User: The target is the U-box domain of Arabidopsis thaliana U-box domain-containing protein 26: QIPYHFRCPISLDLMSDPVTISTGQTYDRTSIDSWIAMGNTTCPVTRVALSDFTLIPNHTLRRLIQEWCVANRSN

The starting antibody Fv is: VH: QVQLVQSGAEVKKPGASVKVSCKASGYNSNLGDINWVRQAPGQGLEWMGWITFEVGNTNYAQKVQGRVTMTADTSTSTAYMDLRSLRSDDTAVYYCARTDGPPPYPVMSVWGQGTTVTVSS VL: DIVMTQTPLSLSVTPGQPASISCKSSQSLVLRGGYSDLYWYLQKPGQPPQLLIYKASNRFSGVPDRFSGSGSGTDFTLKISRVEAEDVGIYYCMQDLQNTATFGQGTKVEIK

Modelled complex:
């Protein structure tokens, strides 16, 4: 059972490369890259216009997800 | 698979308010936005606005701006549309709809069953 | 608001024959990535609308391949290669550019 906050809001799957965008929302890199590549200019969750397309790695979330995966791999 | 189930039919008098609910069920029911679309008898589809579940951001069609409030309750996966100061021309079937699917994202791919609102004196 | 204009508003088709519906927008619907932000819906009698085509040319899951969308910018076309009895209903184009949505007036398709 994957924790809600470890799921990408776009793909709904466990994030493998969580990145944060200008609105403070975090997505899996491949999902938000695809969203932007289609020409969308808004944050998927908030619908707020993006001031830029910089993706900032969320290292803390990545580590928490990895720790969760190790703790639950026998499941 | 996401399903949208709406509240039952309403009969109202001019000047009253109506609140229609739209409960999302399924794996990802609290993500993305809910759109509200209405259809007067014998008429086409008219978009009313959307609300984002997570943060409650809204955008309303100009025609209903000032009379509509859209809200969401993430704990129950339910969106609400509250239309005030009802007039006879607000008589319509009210639908909720959301996007469910992979890129390039099929907008309003899932629709509720509709809620009939009748406004008569 | 972006105005969506459909033609024709009504269409009677012999079963098995093709049908074509035009949708024109008052301004370009092209997204930066090259997609056009144009959608087609069918509303069968007594039912909610159902999505047929998204981003101008992509068929939604479960939609038969006799339905196709084309066009870019401001001019779009929905084609049904062979109309069947189950295709009866009202077809709507829709755009959702700039966080708002508008529908065309609808095209009623009937079997004659």
């Amino acid at each position: 059972q994957i924790p809600y906050h470890f799921r990408c809001p776009i793909s709904l799957d466990l994030m493998s490369d969580p990145v944060t965008i200008s609105t403070g929302q975090t997505y899996d890199r491949t999902s938000i890259d695809s969203w932007i590549a289609m020409g969308n200019t808004t944050c998927p969750v908030t619908r707020v216009a993006l001031s830029d397309f910089t993706l900032i790695p969320n290292h803390t979330l990545r580590r928490l997800i990895q720790e969760w995966c190790v703790a639950n791999r026998s499941n | 698979q996401v399903q949208l189930v709406q509240s039952g039919a309403e009969v109202k008098k001019p000047g009253a308010s109506v609140k229609v609910s739209c409960k999302a069920s399924g794996y990802n029911s609290n993500l993305g936005d809910i759109n509200w679309v209405r259809q007067a008898p014998g008429q086409g589809l008219e978009w009313m606005g959307w609300i984002t579940f997570e943060v409650g951001n809204t955008n309303y069609a100009q025609k209903v701006q000032g009379r509509v409030t859209m809200t969401a309750d993430t704990s129950t996966s339910t969106a609400y549309m509250d239309l005030r100061s009802l007039r006879s021309d607000d008589t319509a079937v009210y639908y909720c709809a959301r996007t469910d699917g992979p890129p390039p994202y099929p907008v309003m791919s899932v629709w509720g069953q509709g809620t009939t609102v009748t406004v008569s004196s | 608001d972006i105005v969506m204009t459909q033609t024709p508003l009504s269409l009677s088709v012999t079963p098995g024959q093709p049908a074509s519906i035009s949708c024109k927008s008052s301004q370009s619907l092209v997204l930066r990535g090259g997609y056009s932000d144009l959608y087609w819906y069918l509303q069968k009698p007594g039912q909610p609308p159902q999505l047929l085509i998204y981003k101008a040319s992509n068929r939604f899951s479960g939609v038969p391949d006799r339905f196709s969308g084309s066009g870019s910018g401001t001019d779009f076309t929905l084609k049904i290669s062979r109309v069947e009895a189950e295709d009866v209903g009202i077809y709507y184009c829709m755009q959702d550019l700039q966080n708002t949505a508008t529908f065309g007036q609808g095209t009623k398709v009937e079997i004659k």

Where do they meet?

Model: The antibody covers target loop residues P9, I10, L12 and V45 to R47, along with helical Y4, W35 and M38. Antibody residues carry HC or LC for heavy or light chain, numbered sequentially along each; unprefixed residues are the target's. All structures and outcomes here are computed, not measured.

User: Round 1 is HC Y105T + LC R32Y + LC N99Y. HC Y105 rests against I10, W35 and M38, LC R32 touches F53 and hydrogen-bonds to the I36 backbone, and LC N99 hydrogen-bonds to R47. True or false: this strengthens binding.

Model: False; predicted binding gets weaker. No reliable pose emerges, so the new contacts are unknown. The parent sequence, meaning the best so far, stays.

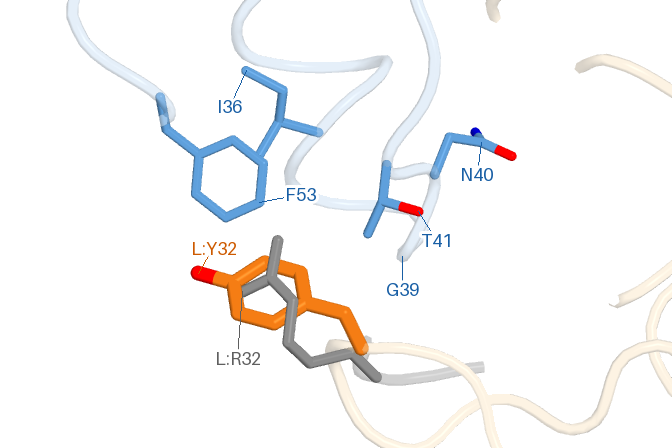
LC R32Y near I36 and F53, with the old side chain gray, the new one orange and target residues blue. The close-ups each come from a single predicted structure, whose polar contacts are dashed; some don't hold up in repeat predictions, and the text doesn't count them.

User: Round 2 is HC N28F + HC T52Q. HC N28 touches L12, and HC T52 lies against T46 and R47. Would this raise or lower binding relative to the parent sequence?

Model: Lower it sharply, the prediction says. The pose is uncertain, but glutamine may be too long for threonine's place beside the target loop.

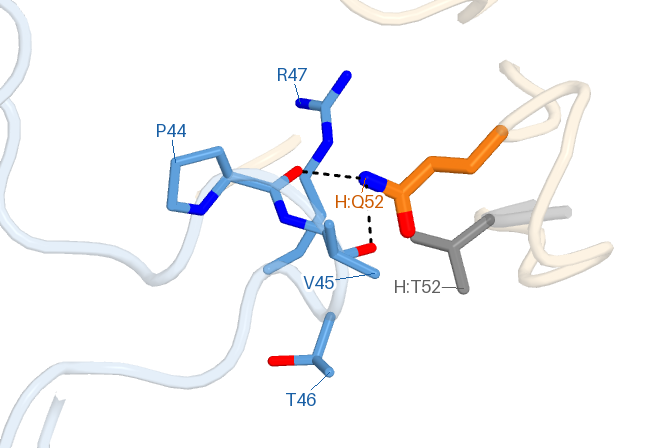
HC T52Q beside T46 and R47.

User: Round 3 is HC Y27F + HC N57L + HC P103V. HC Y27 hydrogen-bonds to R7 and HC N57 to the T46 backbone, while HC P103 grazes S34 and M38. Is this variant worse at binding?

Model: Yes, it is predicted to be worse. Its contacts are unresolved, though removing hydrogen-bonding groups could explain the loss.

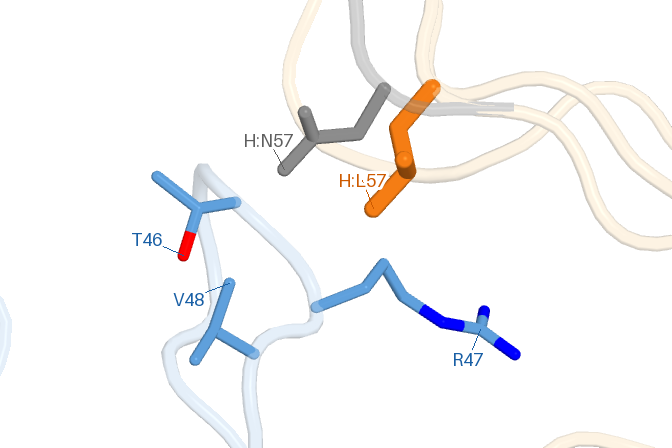
HC N57L near T46, R47 and V48.

User: Round 4 is LC G33W + LC N99E. LC G33 brushes A37, M38 and G39, and LC N99 bonds to R47's backbone and side chain. Does this outperform the parent sequence?

Model: No, it is predicted to underperform by far, with no dependable pose. Tryptophan may crowd the helix end, or glutamate may disturb the R47 bonds.

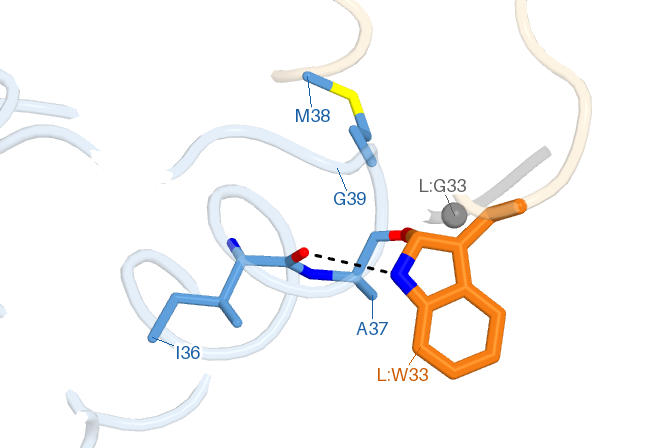
LC G33W beside A37, M38 and G39.

User: Round 5, HC N57D + HC Y105F + LC N99D, alters the respective partners of T46, the I10/W35/M38 patch and R47. Is it expected to enhance or reduce affinity?

Model: It is expected to reduce it greatly. Placement is uncertain, but aspartate lacks asparagine's ability to donate a hydrogen bond to a backbone carbonyl, which may matter.

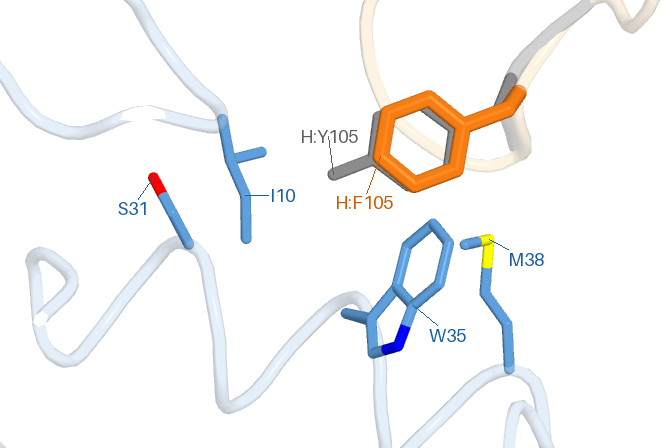
HC Y105F near I10, W35 and M38, with the variant laid onto the earlier pose.

User: Round 6 is HC D33T + HC N57F + HC Y105F. HC D33 forms a salt bridge with R47, HC N57 bonds to T46, and HC Y105 covers the W35 patch. Is affinity expected to increase?

Model: No; a large decrease is expected. Losing the charge opposite R47 is a plausible cause, though no trustworthy pose confirms it.

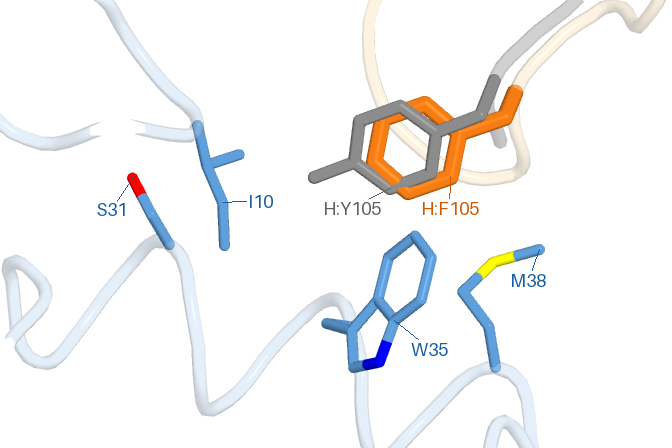
HC Y105F near I10, S31, W35 and M38.

User: Round 7 is HC T52N + LC R32S + LC N99E. HC T52 and LC N99 meet the R47 loop, and LC R32 reaches I36 and F53. True or false: this strengthens binding.

Model: False; modelled binding weakens. Serine may be too short to reach arginine's partners, but the geometry is unsettled.

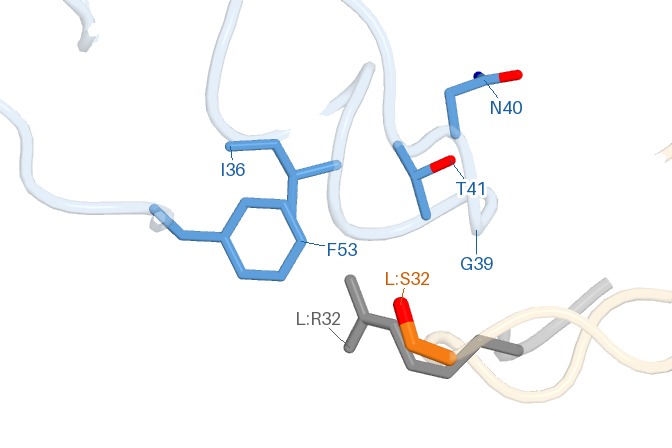
LC R32S near I36, T41 and F53.

User: Round 8 is HC E54V + HC Y105K. HC E54 hydrogen-bonds to Y4 and touches V45, and HC Y105 covers I10, W35 and M38. Would this raise or lower binding?

Model: Lower it, by prediction. No clear pose results, though a lysine charge could be costly against that hydrophobic patch.

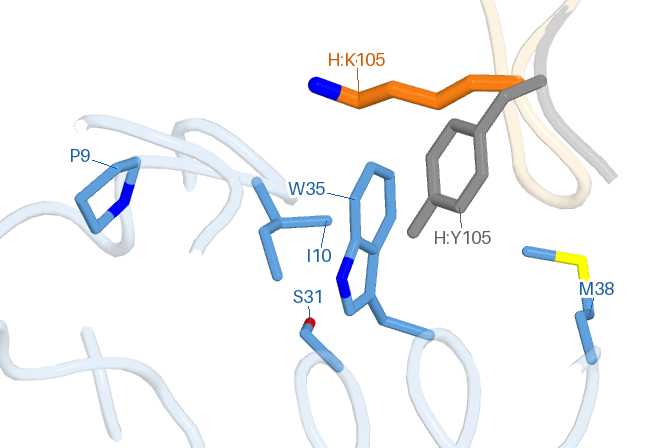
HC Y105K near I10, W35 and M38, with the variant laid onto the earlier pose.

User: Round 9 is HC Y105S + LC Y35F + LC N99Y. Both original tyrosines touch M38, and LC N99 bonds to R47. Is this variant worse than the parent sequence?

Model: Yes, its computed binding is worse, so the starting sequence remains the parent. Without a reliable pose, contacts cannot explain the result.

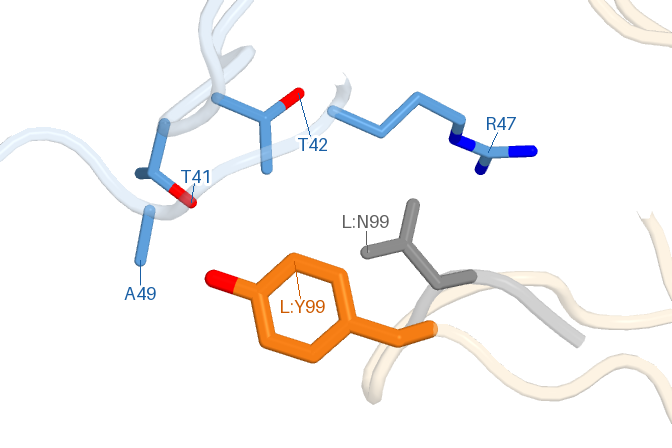
LC N99Y near T42 and R47.

User: Round 10 is HC P104Y + HC Y105T + HC P106Y, all in CDR-H3. HC P104 touches M38, HC Y105 covers the W35 patch, and HC P106 has no lasting contact. Does this outperform the parent sequence?

Model: Yes, it is predicted to outperform, and it becomes the parent sequence. HC Y104 lies against I10, S34 and W35, while its backbone and HC T105 hydrogen-bond to N40. HC Y106 meets W35, P44 and R47, bonding to T42 and the C43 backbone. The new rings seem to take over the hydrophobic patch and extend onto the neighboring loop, though no single mutation can be credited.

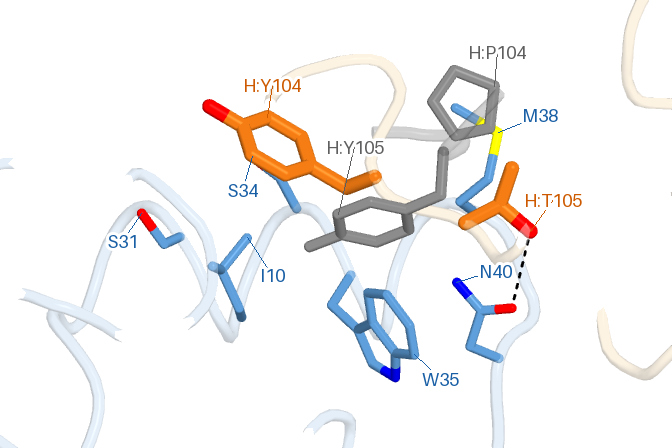
HC P104Y + HC Y105T near I10, W35 and N40, with the old binder laid onto the new pose.

User: Round 11 is HC L31Y + HC Y106W. HC L31 touches Y4, P9 and L12, and HC Y106 spans W35 and the R47 loop. Is this expected to enhance or reduce affinity?

Model: It is expected to do neither, and is not kept. HC Y31 retains P9 and L12, while HC W106 makes no persistent contact. The contacts do not explain why those losses cost so little.

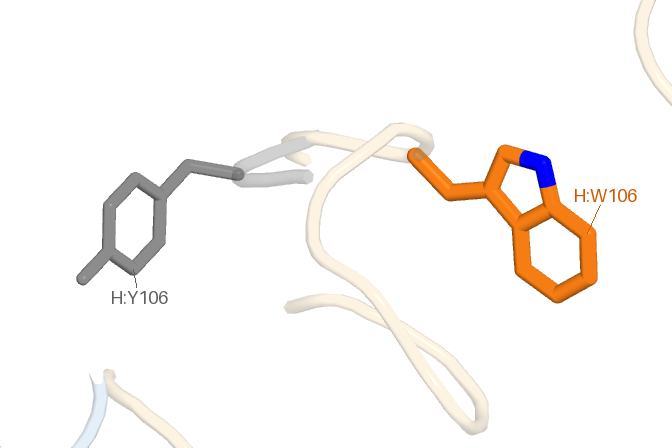
HC Y106W, with the old binder laid onto the new pose and no target residue close enough to draw.

User: Round 12 is HC V55Y + HC P102V. HC V55 touches T46, and HC P102 has no regular partner. Is affinity expected to increase?

Model: Yes, an increase is expected, and both mutations carry forward. HC Y55 covers Q25, V45 and T46 and hydrogen-bonds to Q25, while HC V102 stays unengaged. HC Y104 gains S31 and M38, and HC L31 loses Y4. The ring's broader coverage may help, as may a CDR-H3 relieved of a proline.

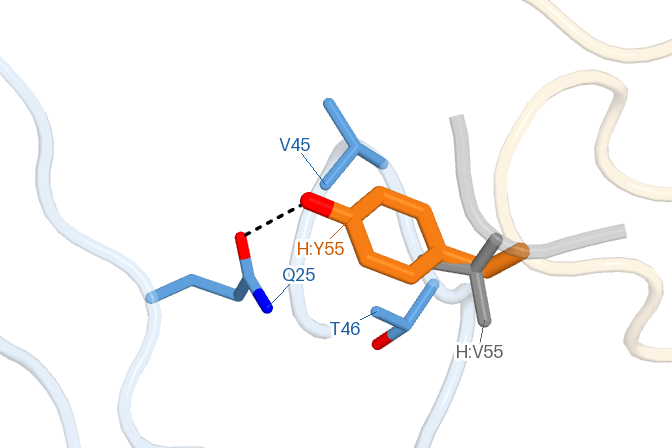
HC V55Y beside Q25, V45 and T46.

User: Round 13 is HC N30S + HC Y106L + LC R32E. HC N30 has no stable contact, HC Y106 spans W35 and the R47 loop, and LC R32 now touches T41 and F53. True or false: this strengthens binding.

Model: False; predicted binding gets much weaker, with no dependable pose. Since round 11 tolerates losing the HC Y106 contacts, the light-chain charge reversal deserves suspicion too.

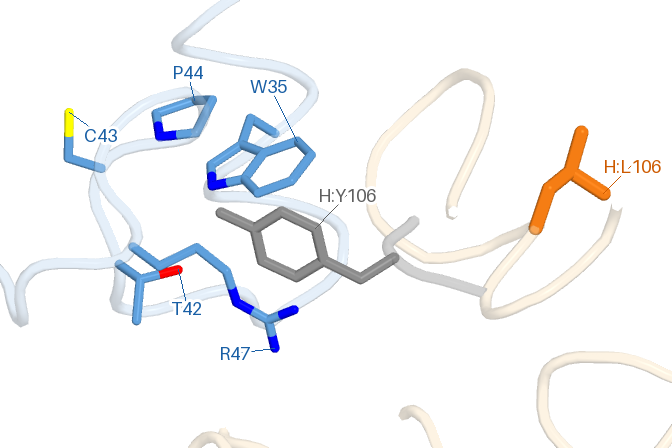
HC Y106L near W35, P44 and R47, with the variant laid onto the earlier pose.

User: Round 14 is HC Y55R + HC Y106N + LC N99Y. HC Y55 covers Q25, V45 and T46, and the other two meet R47. Would this raise or lower binding?

Model: A steep drop is expected. The new contacts are unknown, but removing two rings and an amide may undo the hold on that loop.

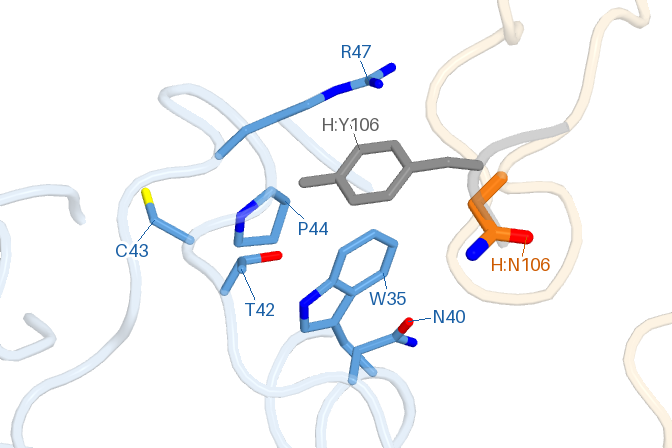
HC Y106N near W35, T42, P44 and R47.

User: Round 15 is HC T52Q + LC R32T. HC T52 rests on T46 and R47, and LC R32 on T41 and F53. Is this variant worse at binding?

Model: Yes, it is predicted to be far worse. HC Q52 touches V45 instead, and LC T32 makes only a backbone hydrogen bond with G39. HC D33 loses its packing against R47, although LC N99 gains some and HC Y27 bonds to R7. Glutamine may upset the fit around R47, consistent with round 2, but neither round isolates it.

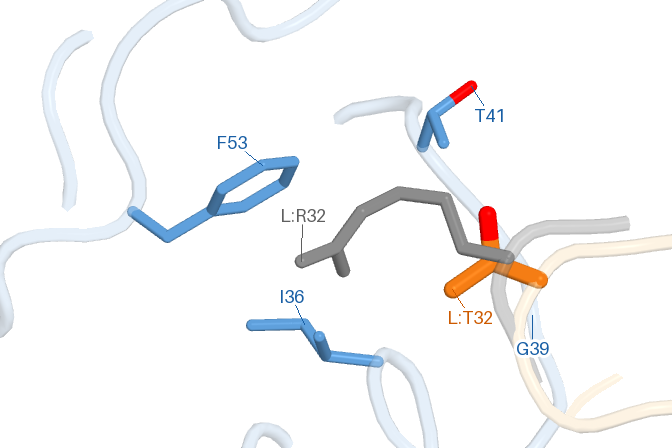
LC R32T near G39, T41 and F53.

User: Round 16 is HC Y55V + HC Y104P + HC Y106P, restoring starting residues. These tyrosines cover, respectively, the V45 area, I10 and the W35 helix, and W35 and the R47 loop. Does this outperform the parent sequence?

Model: No, it is predicted to underperform heavily. HC V55 touches just T46, HC P104 just M38, and HC P106 nothing consistently. A new hydrogen bond from LC K55 to N40 apparently cannot replace the rings' combined surface.

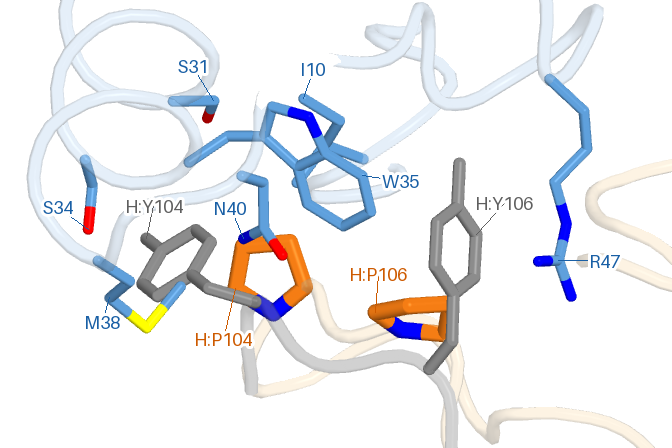
HC Y104P + HC Y106P near I10, W35, M38 and R47.

User: Round 17 is HC L31W + HC T52Y + LC R32I. HC L31 touches P9 and L12, HC T52 touches T46 and R47, and LC R32 touches T41 and F53. Is this expected to enhance or reduce affinity?

Model: It is expected to reduce it substantially. The larger rings may not fit, though the pose is too uncertain to tell.

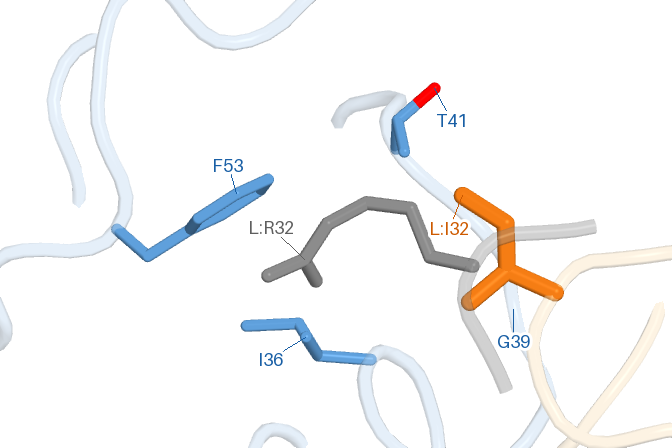
LC R32I near T41 and F53.

User: Round 18 is HC W50L + HC Y55F + HC G101M. HC W50 lies against R47, HC Y55 bonds to Q25 and covers V45 and T46, and HC G101 has no lasting contact. Is affinity expected to increase?

Model: Yes, an increase is expected, making this the parent sequence. HC L50 keeps R47, HC F55 keeps V45 and T46 but loses Q25, and HC M101 reaches I10 and W35. The pose shifts: HC P103 meets S11 and L12, and HC Y104 leaves W35 and forms a backbone-to-backbone hydrogen bond with I10. HC E54 loses its Y4 bond, and HC D33 its packing on R47, though the salt bridge remains. Flexible, nonpolar methionine plausibly suits the patch, but the mutations share the credit.

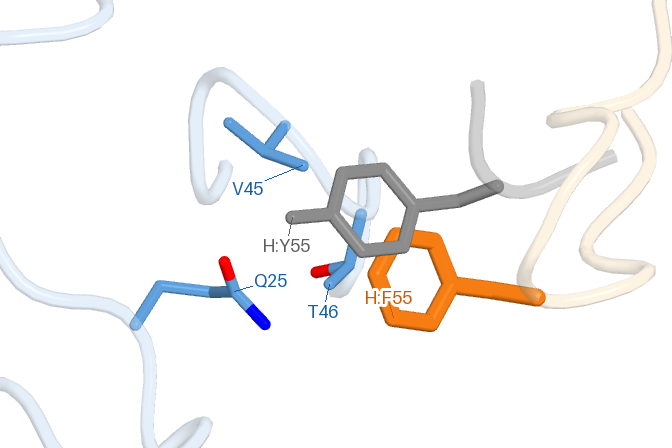
HC Y55F beside Q25, V45 and T46.

User: Which design is best overall?

Model: The round 18 design: VH: QVQLVQSGAEVKKPGASVKVSCKASGYNSNLGDINWVRQAPGQGLEWMGLITFEFGNTNYAQKVQGRVTMTADTSTSTAYMDLRSLRSDDTAVYYCARTDMVPYTYVMSVWGQGTTVTVSS VL: DIVMTQTPLSLSVTPGQPASISCKSSQSLVLRGGYSDLYWYLQKPGQPPQLLIYKASNRFSGVPDRFSGSGSGTDFTLKISRVEAEDVGIYYCMQDLQNTATFGQGTKVEIK

It carries HC W50L + HC V55F + HC G101M + HC P102V + HC P104Y + HC Y105T + HC P106Y, with the light chain unchanged. Its interface is confidently modelled, and its predicted binding is far better than at the start.

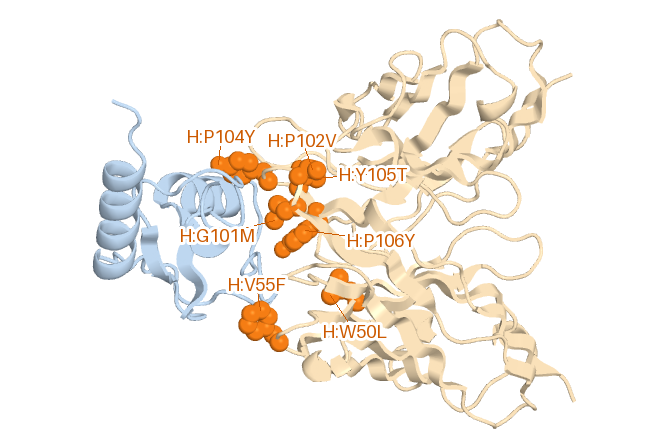
The final complex, with the target pale blue, the binder pale orange and side chains that differ from the start as orange spheres.

User: What does this target want from a binder?

Model: The predictions favor broad hydrophobic coverage of I10, W35, M38 and P44, supplied by HC M101, HC Y104 and HC Y106, plus an aromatic ring at HC 55 over V45 and T46, where a hydroxyl appears dispensable. Around T46 and R47 they favor a negative charge at HC D33, compact HC T52, and hydrogen-bonding amides at HC N57 and LC N99.

They disfavor stripping out the rings together, enlarging HC T52, or replacing LC N99 or LC R32, which ends up against A37 and M38. Every round combines mutations, so each single-position preference remains an inference.